# Mutating a helical minibinder against Csm2

The target was Csm2, a type III-A CRISPR-associated protein from a candidate bacterial phylum.

Target sequence: MENEEIISGIREKDLETLRYYTEKAFGKIFEGKEKAKQRLIYDFLNYIKTDSRDSFLNQLLKILNTRIDDEDVKNLARLINTFNVKYDTTENFSKIAYTIIMSIMAIEEGGE

Starting binder: SEEDKEEKFEEKKRLFEEFQREVKRIVRESRKTGDKEERNRRLNELVEKTSREASEIIRDFERR

Computed backbone of the complex, before any changes:
């Protein structure tokens, strides 16, 4: 029996990969910038209010573009674009969005 | 309707605020134990639960 698990229409490996790269890229971007991190987390309410996938993605990619010459940042940007196409239902994208914002919330400030 | 949109937003906002508190709790507890695999398991379960509940809120308002 194949070991690849499917969790609610998204492969478990894809969610693990998304979490990993989100923490790496945004860990670098928000290093020493806890207030900017908290502002992005608060601004997730805009996605919740509008259900607008494009608005949230544009916000994320705009932030990633500030450091796009960093390889970890490039990797996350590519991954987000790939998953936006691969997991294009509203329900699956919601899981992607919550995974990204959860991963950002889990970034430990400074002391790591 | 605007009233329905505002009610839907307020329910999803409460869900997000609870989600944020739960993420912080999980991270704090995992820091004490050092168990990052357990942290990741709990965070994945929380995302699955929260995403499902958010979808139910949307569907409930669409059925009106």
């Amino acid at each position: 029996m194949e070991n690849e698990e499917i969790i609610s229409g998204i492969r478990e490996k894809d969610l693990e990969t998304l979490r990993y790269y989100t923490e790496k890229a945004f860990g670098k971007i928000f290093e020493g910038k806890e207030k900017a991190k908290q502002r992005l987390i608060y601004d997730f309410l805009n996605y919740i209010k509008t259900d607008s996938r494009d608005s949230f993605l544009n916000q994320l990619l705009k932030i990633l573009n500030t450091r796009i010459d960093d390889e970890d940042v490039k990797n996350l940007a590519r991954l987000i674009n790939t998953f936006n196409v691969k997991y294009d239902t509203t329900e699956n994208f919601s899981k992607i969005a919550y995974t990204i914002i959860m991963s950002i919330m889990a970034i430990e400030e400074g002391g790591e | 309707s605007e009233e329905d949109k505002e009610e839907k937003f307020e329910e999803k906002k409460r869900l997000f605020e609870e989600f944020q508190r739960e993420v912080k709790r999980i991270v704090r507890e995992s820091r004490k134990t050092g168990d990052k695999e357990e942290r990741n398991r709990r965070l994945n379960e929380l995302v699955e639960k929260t995403s499902r509940e958010a979808s139910e809120i949307i569907r409930d308002f669409e059925r009106r």

The 64-residue binder presented two helices to a mostly helical site. From helix 1, Phe9, Phe16 and Phe19 lay against a hydrophobic surface formed by the target's Phe44, Leu45, Ile48, Tyr98, Met102 and Met105. Helix 2 added Leu43, Val47 and Thr50. Salt bridges joined the binder's Lys12, Arg39 and Glu48 to the target's Asp51, Glu23 and Lys95, respectively.

All structures and outcomes here came from computational prediction, and none was confirmed by experiment. Each round mutated the working design, meaning the best binder so far, and was compared with it.

## Round 1: R31G and R39F

If R31G and R39F were made, binding was predicted to be far poorer. The binder's Arg31 had rested against the target's Glu108, and Arg39 had paired with Glu23, despite lying near the target's positive Arg19. The variant could not be placed reliably, perhaps because neither glycine nor phenylalanine complements an acidic partner.

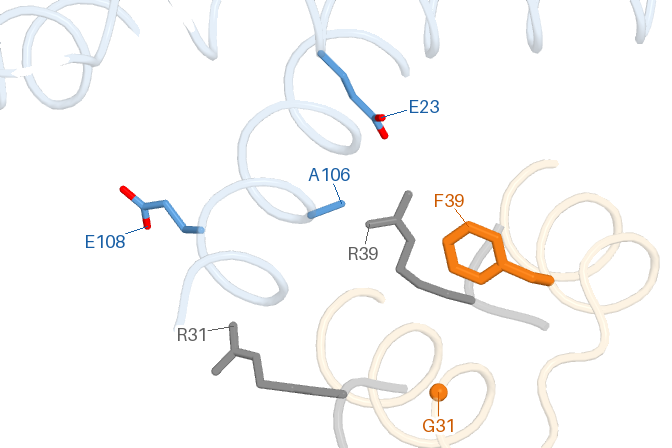
R39F and R31G near the target's Glu23, Ala106 and Glu108, with old side chains gray, new ones orange and target residues blue. The close-ups each come from a single predicted structure, whose polar contacts are dashed; a bond that most other predictions lack is treated as absent in the text.

## Round 2: V23N and R31K

Per the model, V23N with R31K probably lowered affinity sharply. On helix 1, Val23 had touched the target's Met105, and Arg31 its Glu108. The new binding position was uncertain. Lysine preserved the charge, so a polar amide beside methionine was a plausible cost, though neither mutation was tested alone.

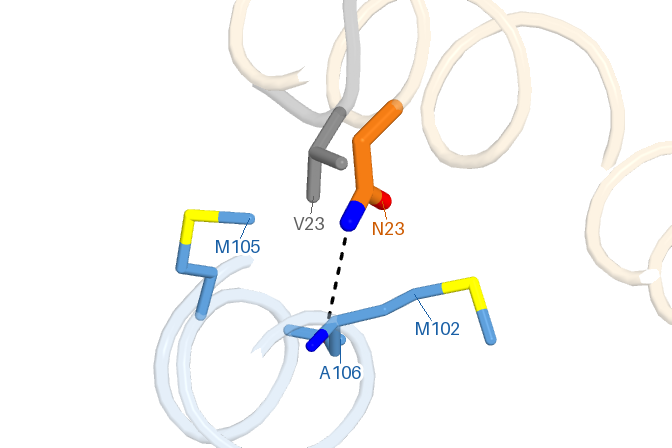
V23N beside the target's Met102, Met105 and Ala106.

## Round 3: S55M and E62Q

With S55M and E62Q, the binder was expected to bind more tightly. On helix 2, Ser55 had only grazed the target's Glu91, whereas the longer methionine settled against it. Position 62 made no lasting contact as either residue. The added packing offered the simplest explanation, although removing a negative charge might also have helped. Both mutations entered the working design.

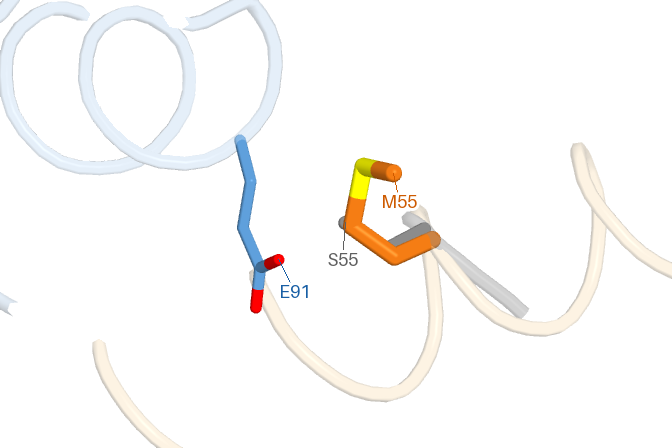
S55M beside the target's Glu91.

## Round 4: F16N, R28Q and R31Q

Predicted affinity following F16N, R28Q and R31Q turned out much lower. The binder's Phe16 had spanned the target's Phe44, Leu45, Ile48 and Met105. Asparagine kept only Leu45 of these, and its new hydrogen bonds to that residue's backbone and to Tyr98 apparently could not replace the ring.

In the working design, Arg31 hydrogen-bonded to the backbone of the target's Glu109, while Gln31 merely brushed Glu108. Position 28 stayed clear of the target.

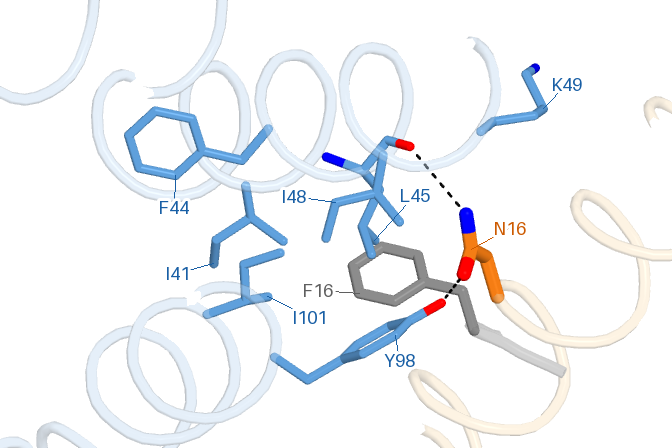
F16N among target residues including Phe44, Leu45, Ile48 and Tyr98.

## Round 5: Q20K, R28D and R59Q

Judged against the working design, the modelled hold of the Q20K, R28D and R59Q variant was far looser. Lys20 touched the target's Met105 just as glutamine had. However, Asp28 brought a negative charge near the target's Glu109, and Gln59 gave up arginine's salt bridge to Glu91.

Elsewhere, the binder's Lys24 gained a bridge to Glu109, but Arg39 lost its own to Glu23. Poorer charge matching overall may have driven the decline.

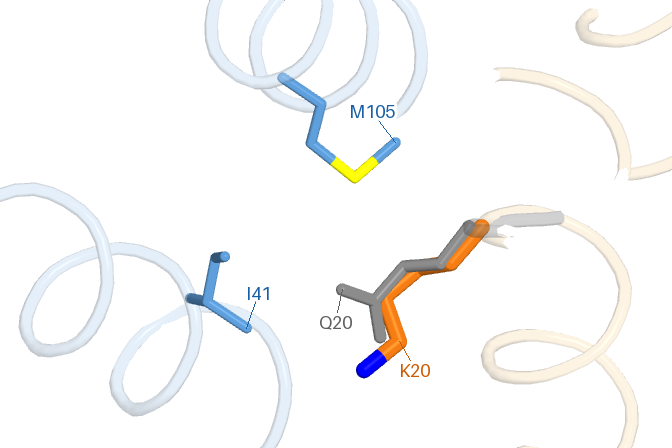
Q20K near the target's Ile41 and Met105.

## Round 6: K13E, Q20L and V27I

If K13E, Q20L and V27I were made, binding was likely to be much poorer. Along helix 1, Lys13 had contacted the target's Leu45, Gln20 its Met105, and Val27 its Ala106 and Glu109. No dependable complex emerged, leaving charge reversal and altered side-chain fit as possible causes.

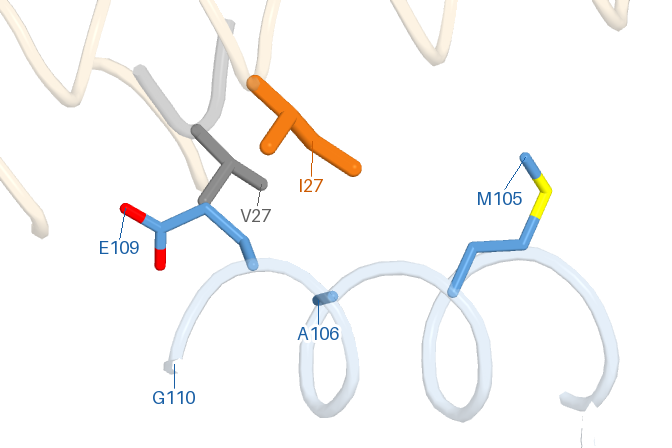
V27I near the target's Met105, Ala106 and Glu109.

## Round 7: V23G and A54H

Per the model, V23G with A54H probably lowered affinity. On helix 2, Ala54 had hardly reached the target's Tyr98, while histidine lay against Ile48 and Tyr98 and hydrogen-bonded to the tyrosine. The binder's Phe16 and Phe19 also reached the target's Ile101.

On helix 1, however, Val23 had covered the target's Met102 and Met105, and glycine only skimmed Met102. That loss may have outweighed the gains in this combination.

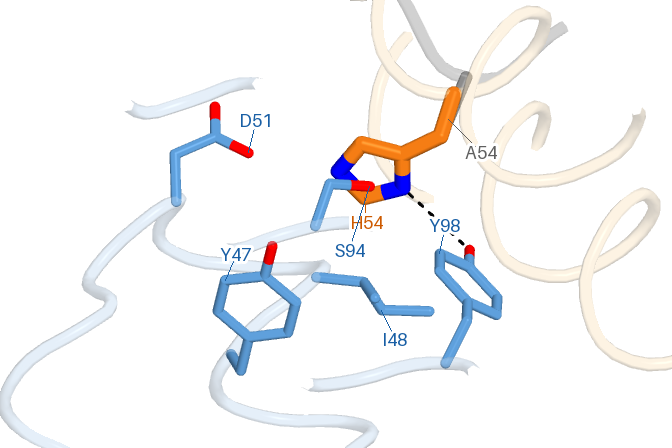
A54H among target residues including Ile48, Ser94 and Tyr98.

## Round 8: Q20K and A54H

With Q20K and A54H, the binder was expected to bind about as tightly as before. His54 again engaged the target's Ile48 and Tyr98, and Lys20 retained the Met105 contact. The binder's Phe16 gained Ile41 and Ile101, but both it and Phe19 left Met105. These shifts may have cancelled out, and neither mutation was kept.

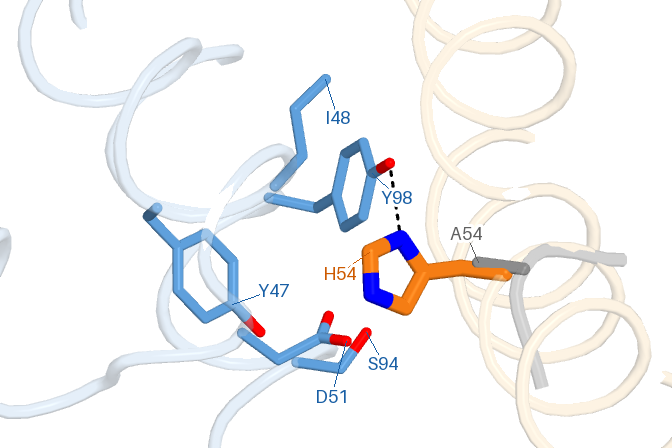
A54H near the target's Tyr47, Ile48 and Tyr98.

## Round 9: F9H, R39Q and N44S

Computed affinity following F9H, R39Q and N44S turned out far lower. The binder's Phe9 had covered the target's Ile48 and Lys49, but the more polar histidine held only Lys49. Gln39 lost the Glu23 salt bridge, and Phe16 slipped off Met105. Ser44 preserved asparagine's hydrogen bond to the target's Arg19, making positions 9 and 39 the likelier causes.

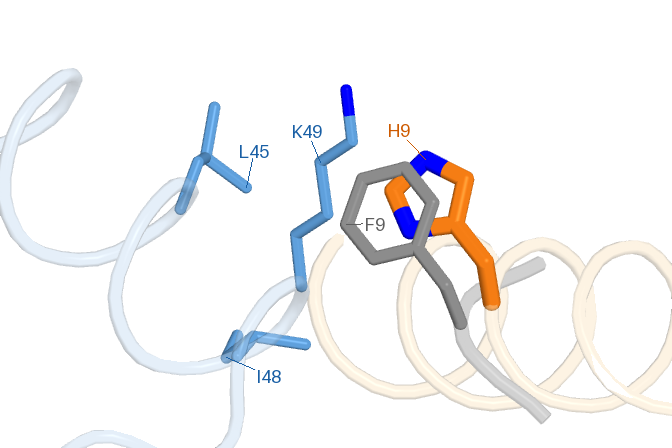
F9H beside the target's Leu45, Ile48 and Lys49.

## Round 10: F9D, R31N and V47L

Against the working design, the F9D, R31N and V47L variant's predicted hold was much looser. No reliable arrangement was found. Aspartate put a charge where Phe9 had covered the target's Ile48, and asparagine shortened the side chain that had reached Glu109. Leucine changed the shape of a residue fitted against the target's Tyr98, Thr99 and Met102. Any of these could have contributed.

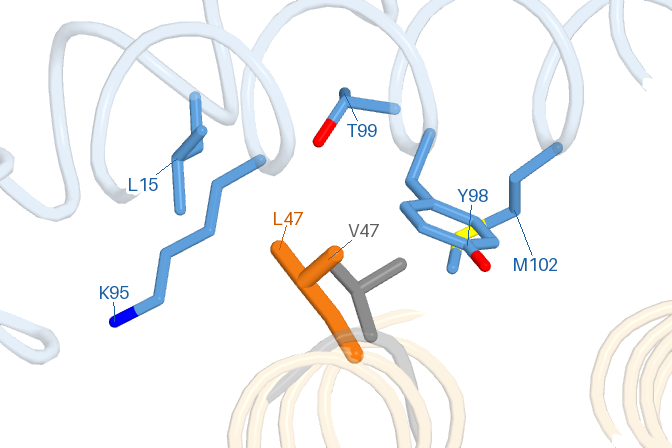
V47L near target residues including Tyr98, Thr99 and Met102.

## Round 11: F9Q and V23G

If F9Q and V23G were made, binding was predicted to be far poorer. Both removed hydrophobic side chains from helix 1, one facing the target's Ile48 and Lys49, the other its Met102 and Met105. The binder's placement became uncertain. This echoed the other polar replacements of Phe9, although each had come with further mutations.

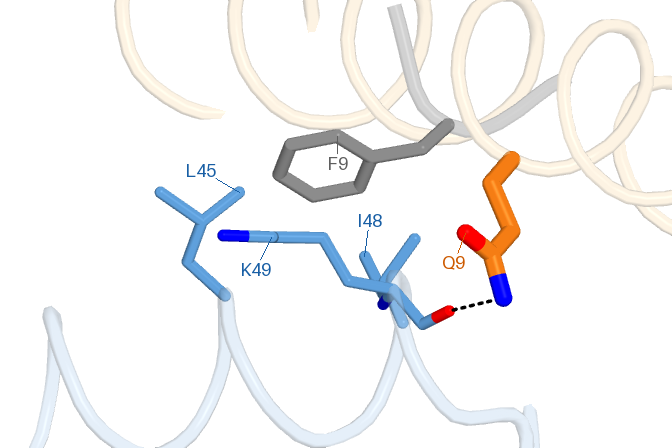
F9Q beside the target's Leu45, Ile48 and Lys49.

## Round 12: F16L and N40V

Per the model, F16L with N40V probably cut affinity greatly. Leucine offered less surface than Phe16 to the patch around the target's Phe44 and Leu45. Valine could not reproduce the side-chain hydrogen bond from the binder's Asn40 to the target's Arg19. Without a trustworthy structure, the two effects could not be separated.

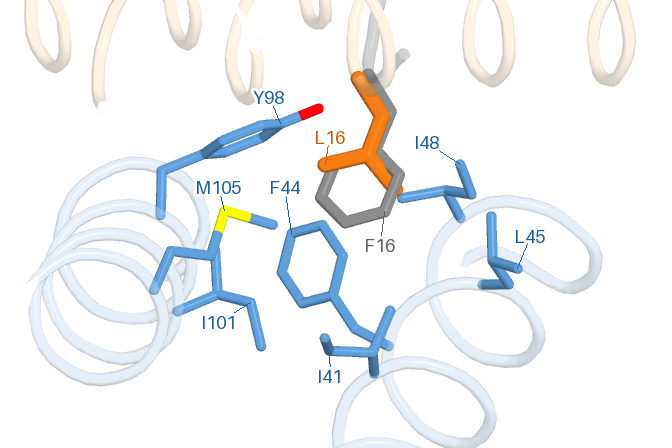
F16L among target residues including Phe44, Leu45, Ile48 and Met105.

## Round 13: R31A, N44S and T50I

With R31A, N44S and T50I, the binder was expected to bind less tightly. Ala31 lost the hydrogen bond to the target's Glu109 backbone, and this time Ser44 lost the one to Arg19. Ile50 leaned on the target's Tyr98 as threonine had, apparently adding too little to compensate.

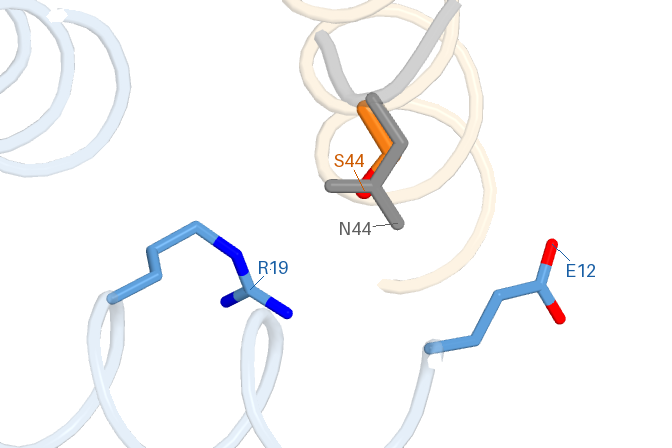
N44S near the target's Glu12 and Arg19.

## Round 14: Q20K and S51F

Modelled affinity following Q20K and S51F turned out much lower. The binder's Gln20 had touched the target's Met105, and Ser51 had sat against Lys95. The variant found no convincing position. Since Lys20 had been tolerated in round 8, crowding by the large ring at position 51 seemed the likelier cause.

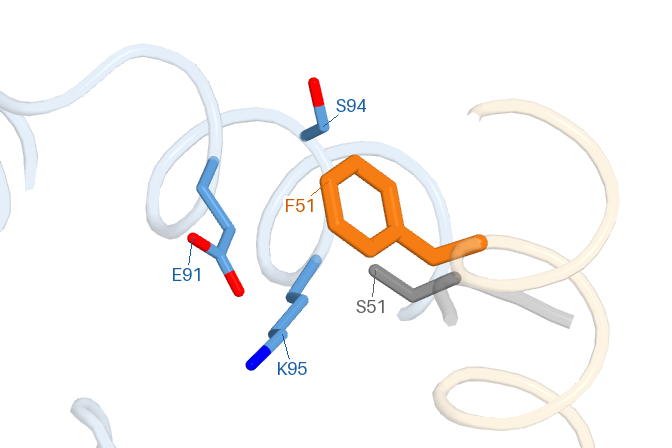
S51F near the target's Glu91, Ser94 and Lys95.

## Round 15: V27M and L43I

Beside the working design, the V27M and L43I variant's computed hold was far looser. The binder's Val27 had met the target's Ala106 and Glu109, and Leu43 its Met102. Both replacements stayed hydrophobic, yet the complex could not be modelled with confidence. Extra length or different branching may have interfered, but the contacts did not settle this.

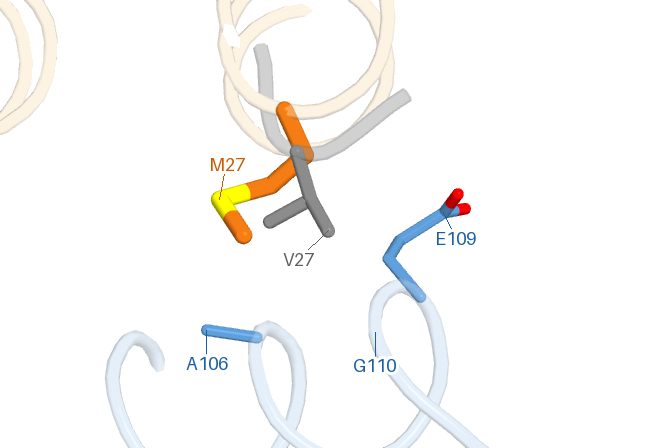
V27M near the target's Ala106, Glu109 and Gly110.

## Round 16: V23G, L43G and A54H

If V23G, L43G and A54H were made, binding was likely to be better. His54 again contacted the target's Ile48 and hydrogen-bonded to Tyr98. Both glycines only skimmed Met102, where valine and leucine had packed. The binder's Phe16 exchanged Ile48 and Met105 for Ile41 and Ile101, and Phe19 also reached Ile101.

This variant differed from that of round 7 only by L43G, so that mutation turned a predicted loss into a gain in this background. Removing both side chains may have let the helices settle differently, though the contacts did not establish why. All three mutations were kept.

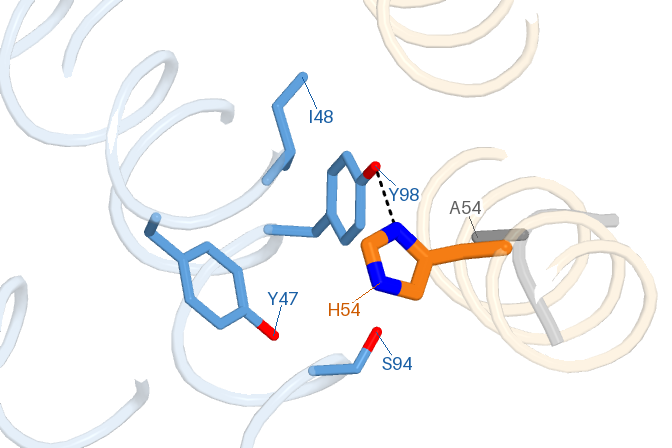
A54H beside the target's Tyr47, Ile48, Ser94 and Tyr98.

## The final design

The best design came from round 16 and carried V23G, L43G, A54H, S55M and E62Q. Its interface was modelled confidently, and it was predicted to bind far better than the starting binder.

Final binder: SEEDKEEKFEEKKRLFEEFQREGKRIVRESRKTGDKEERNRRGNELVEKTSREHMEIIRDFQRR

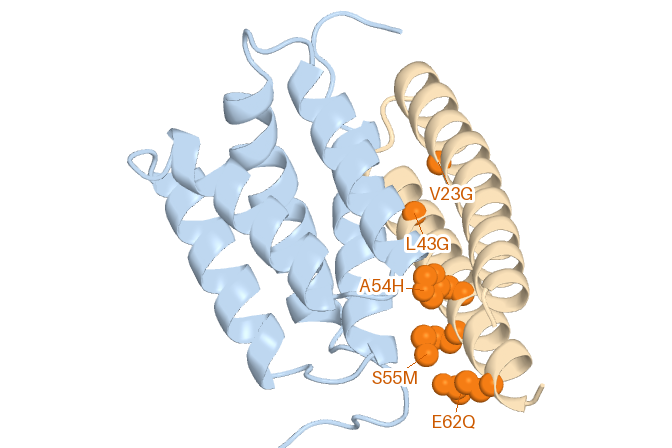
The whole final complex, with the target pale blue, the binder pale orange and side chains that differ from the start as orange spheres.

## What Csm2 wanted from a binder

The predictions favored an aromatic face on helix 1: Phe9 against the target's Ile48 and Lys49, Phe16 against Ile41, Phe44, Leu45 and Ile101, and Phe19 against Tyr98, Ile101, Met102 and Met105. On helix 2, they favored compact Val47 and Thr50 beside the target's Tyr98, a small Ser51 by Ser94 and Lys95, a hydrogen-bonding His54 at Tyr98, and a long Met55 over Thr90 and Glu91.

Complementary polar groups surrounded this core. The binder's Lys8 and Lys12 paired with the target's Asp51, Arg39 with Glu23, Glu48 with Lys95, and Arg59 with Glu91. Arg31 lay by the target's Glu108, and Asn40 and Asn44 by its Arg19.

Mostly on the evidence of combined mutations, the predictions argued against replacing Phe9 or Phe16 with smaller or polar residues, removing the interface arginines, enlarging positions 27, 47 or 51, and placing an acid near the target's Glu109. More contact was not always preferred: glycine at position 23 was favored only together with Gly43 and His54, so those positions were best judged as a set.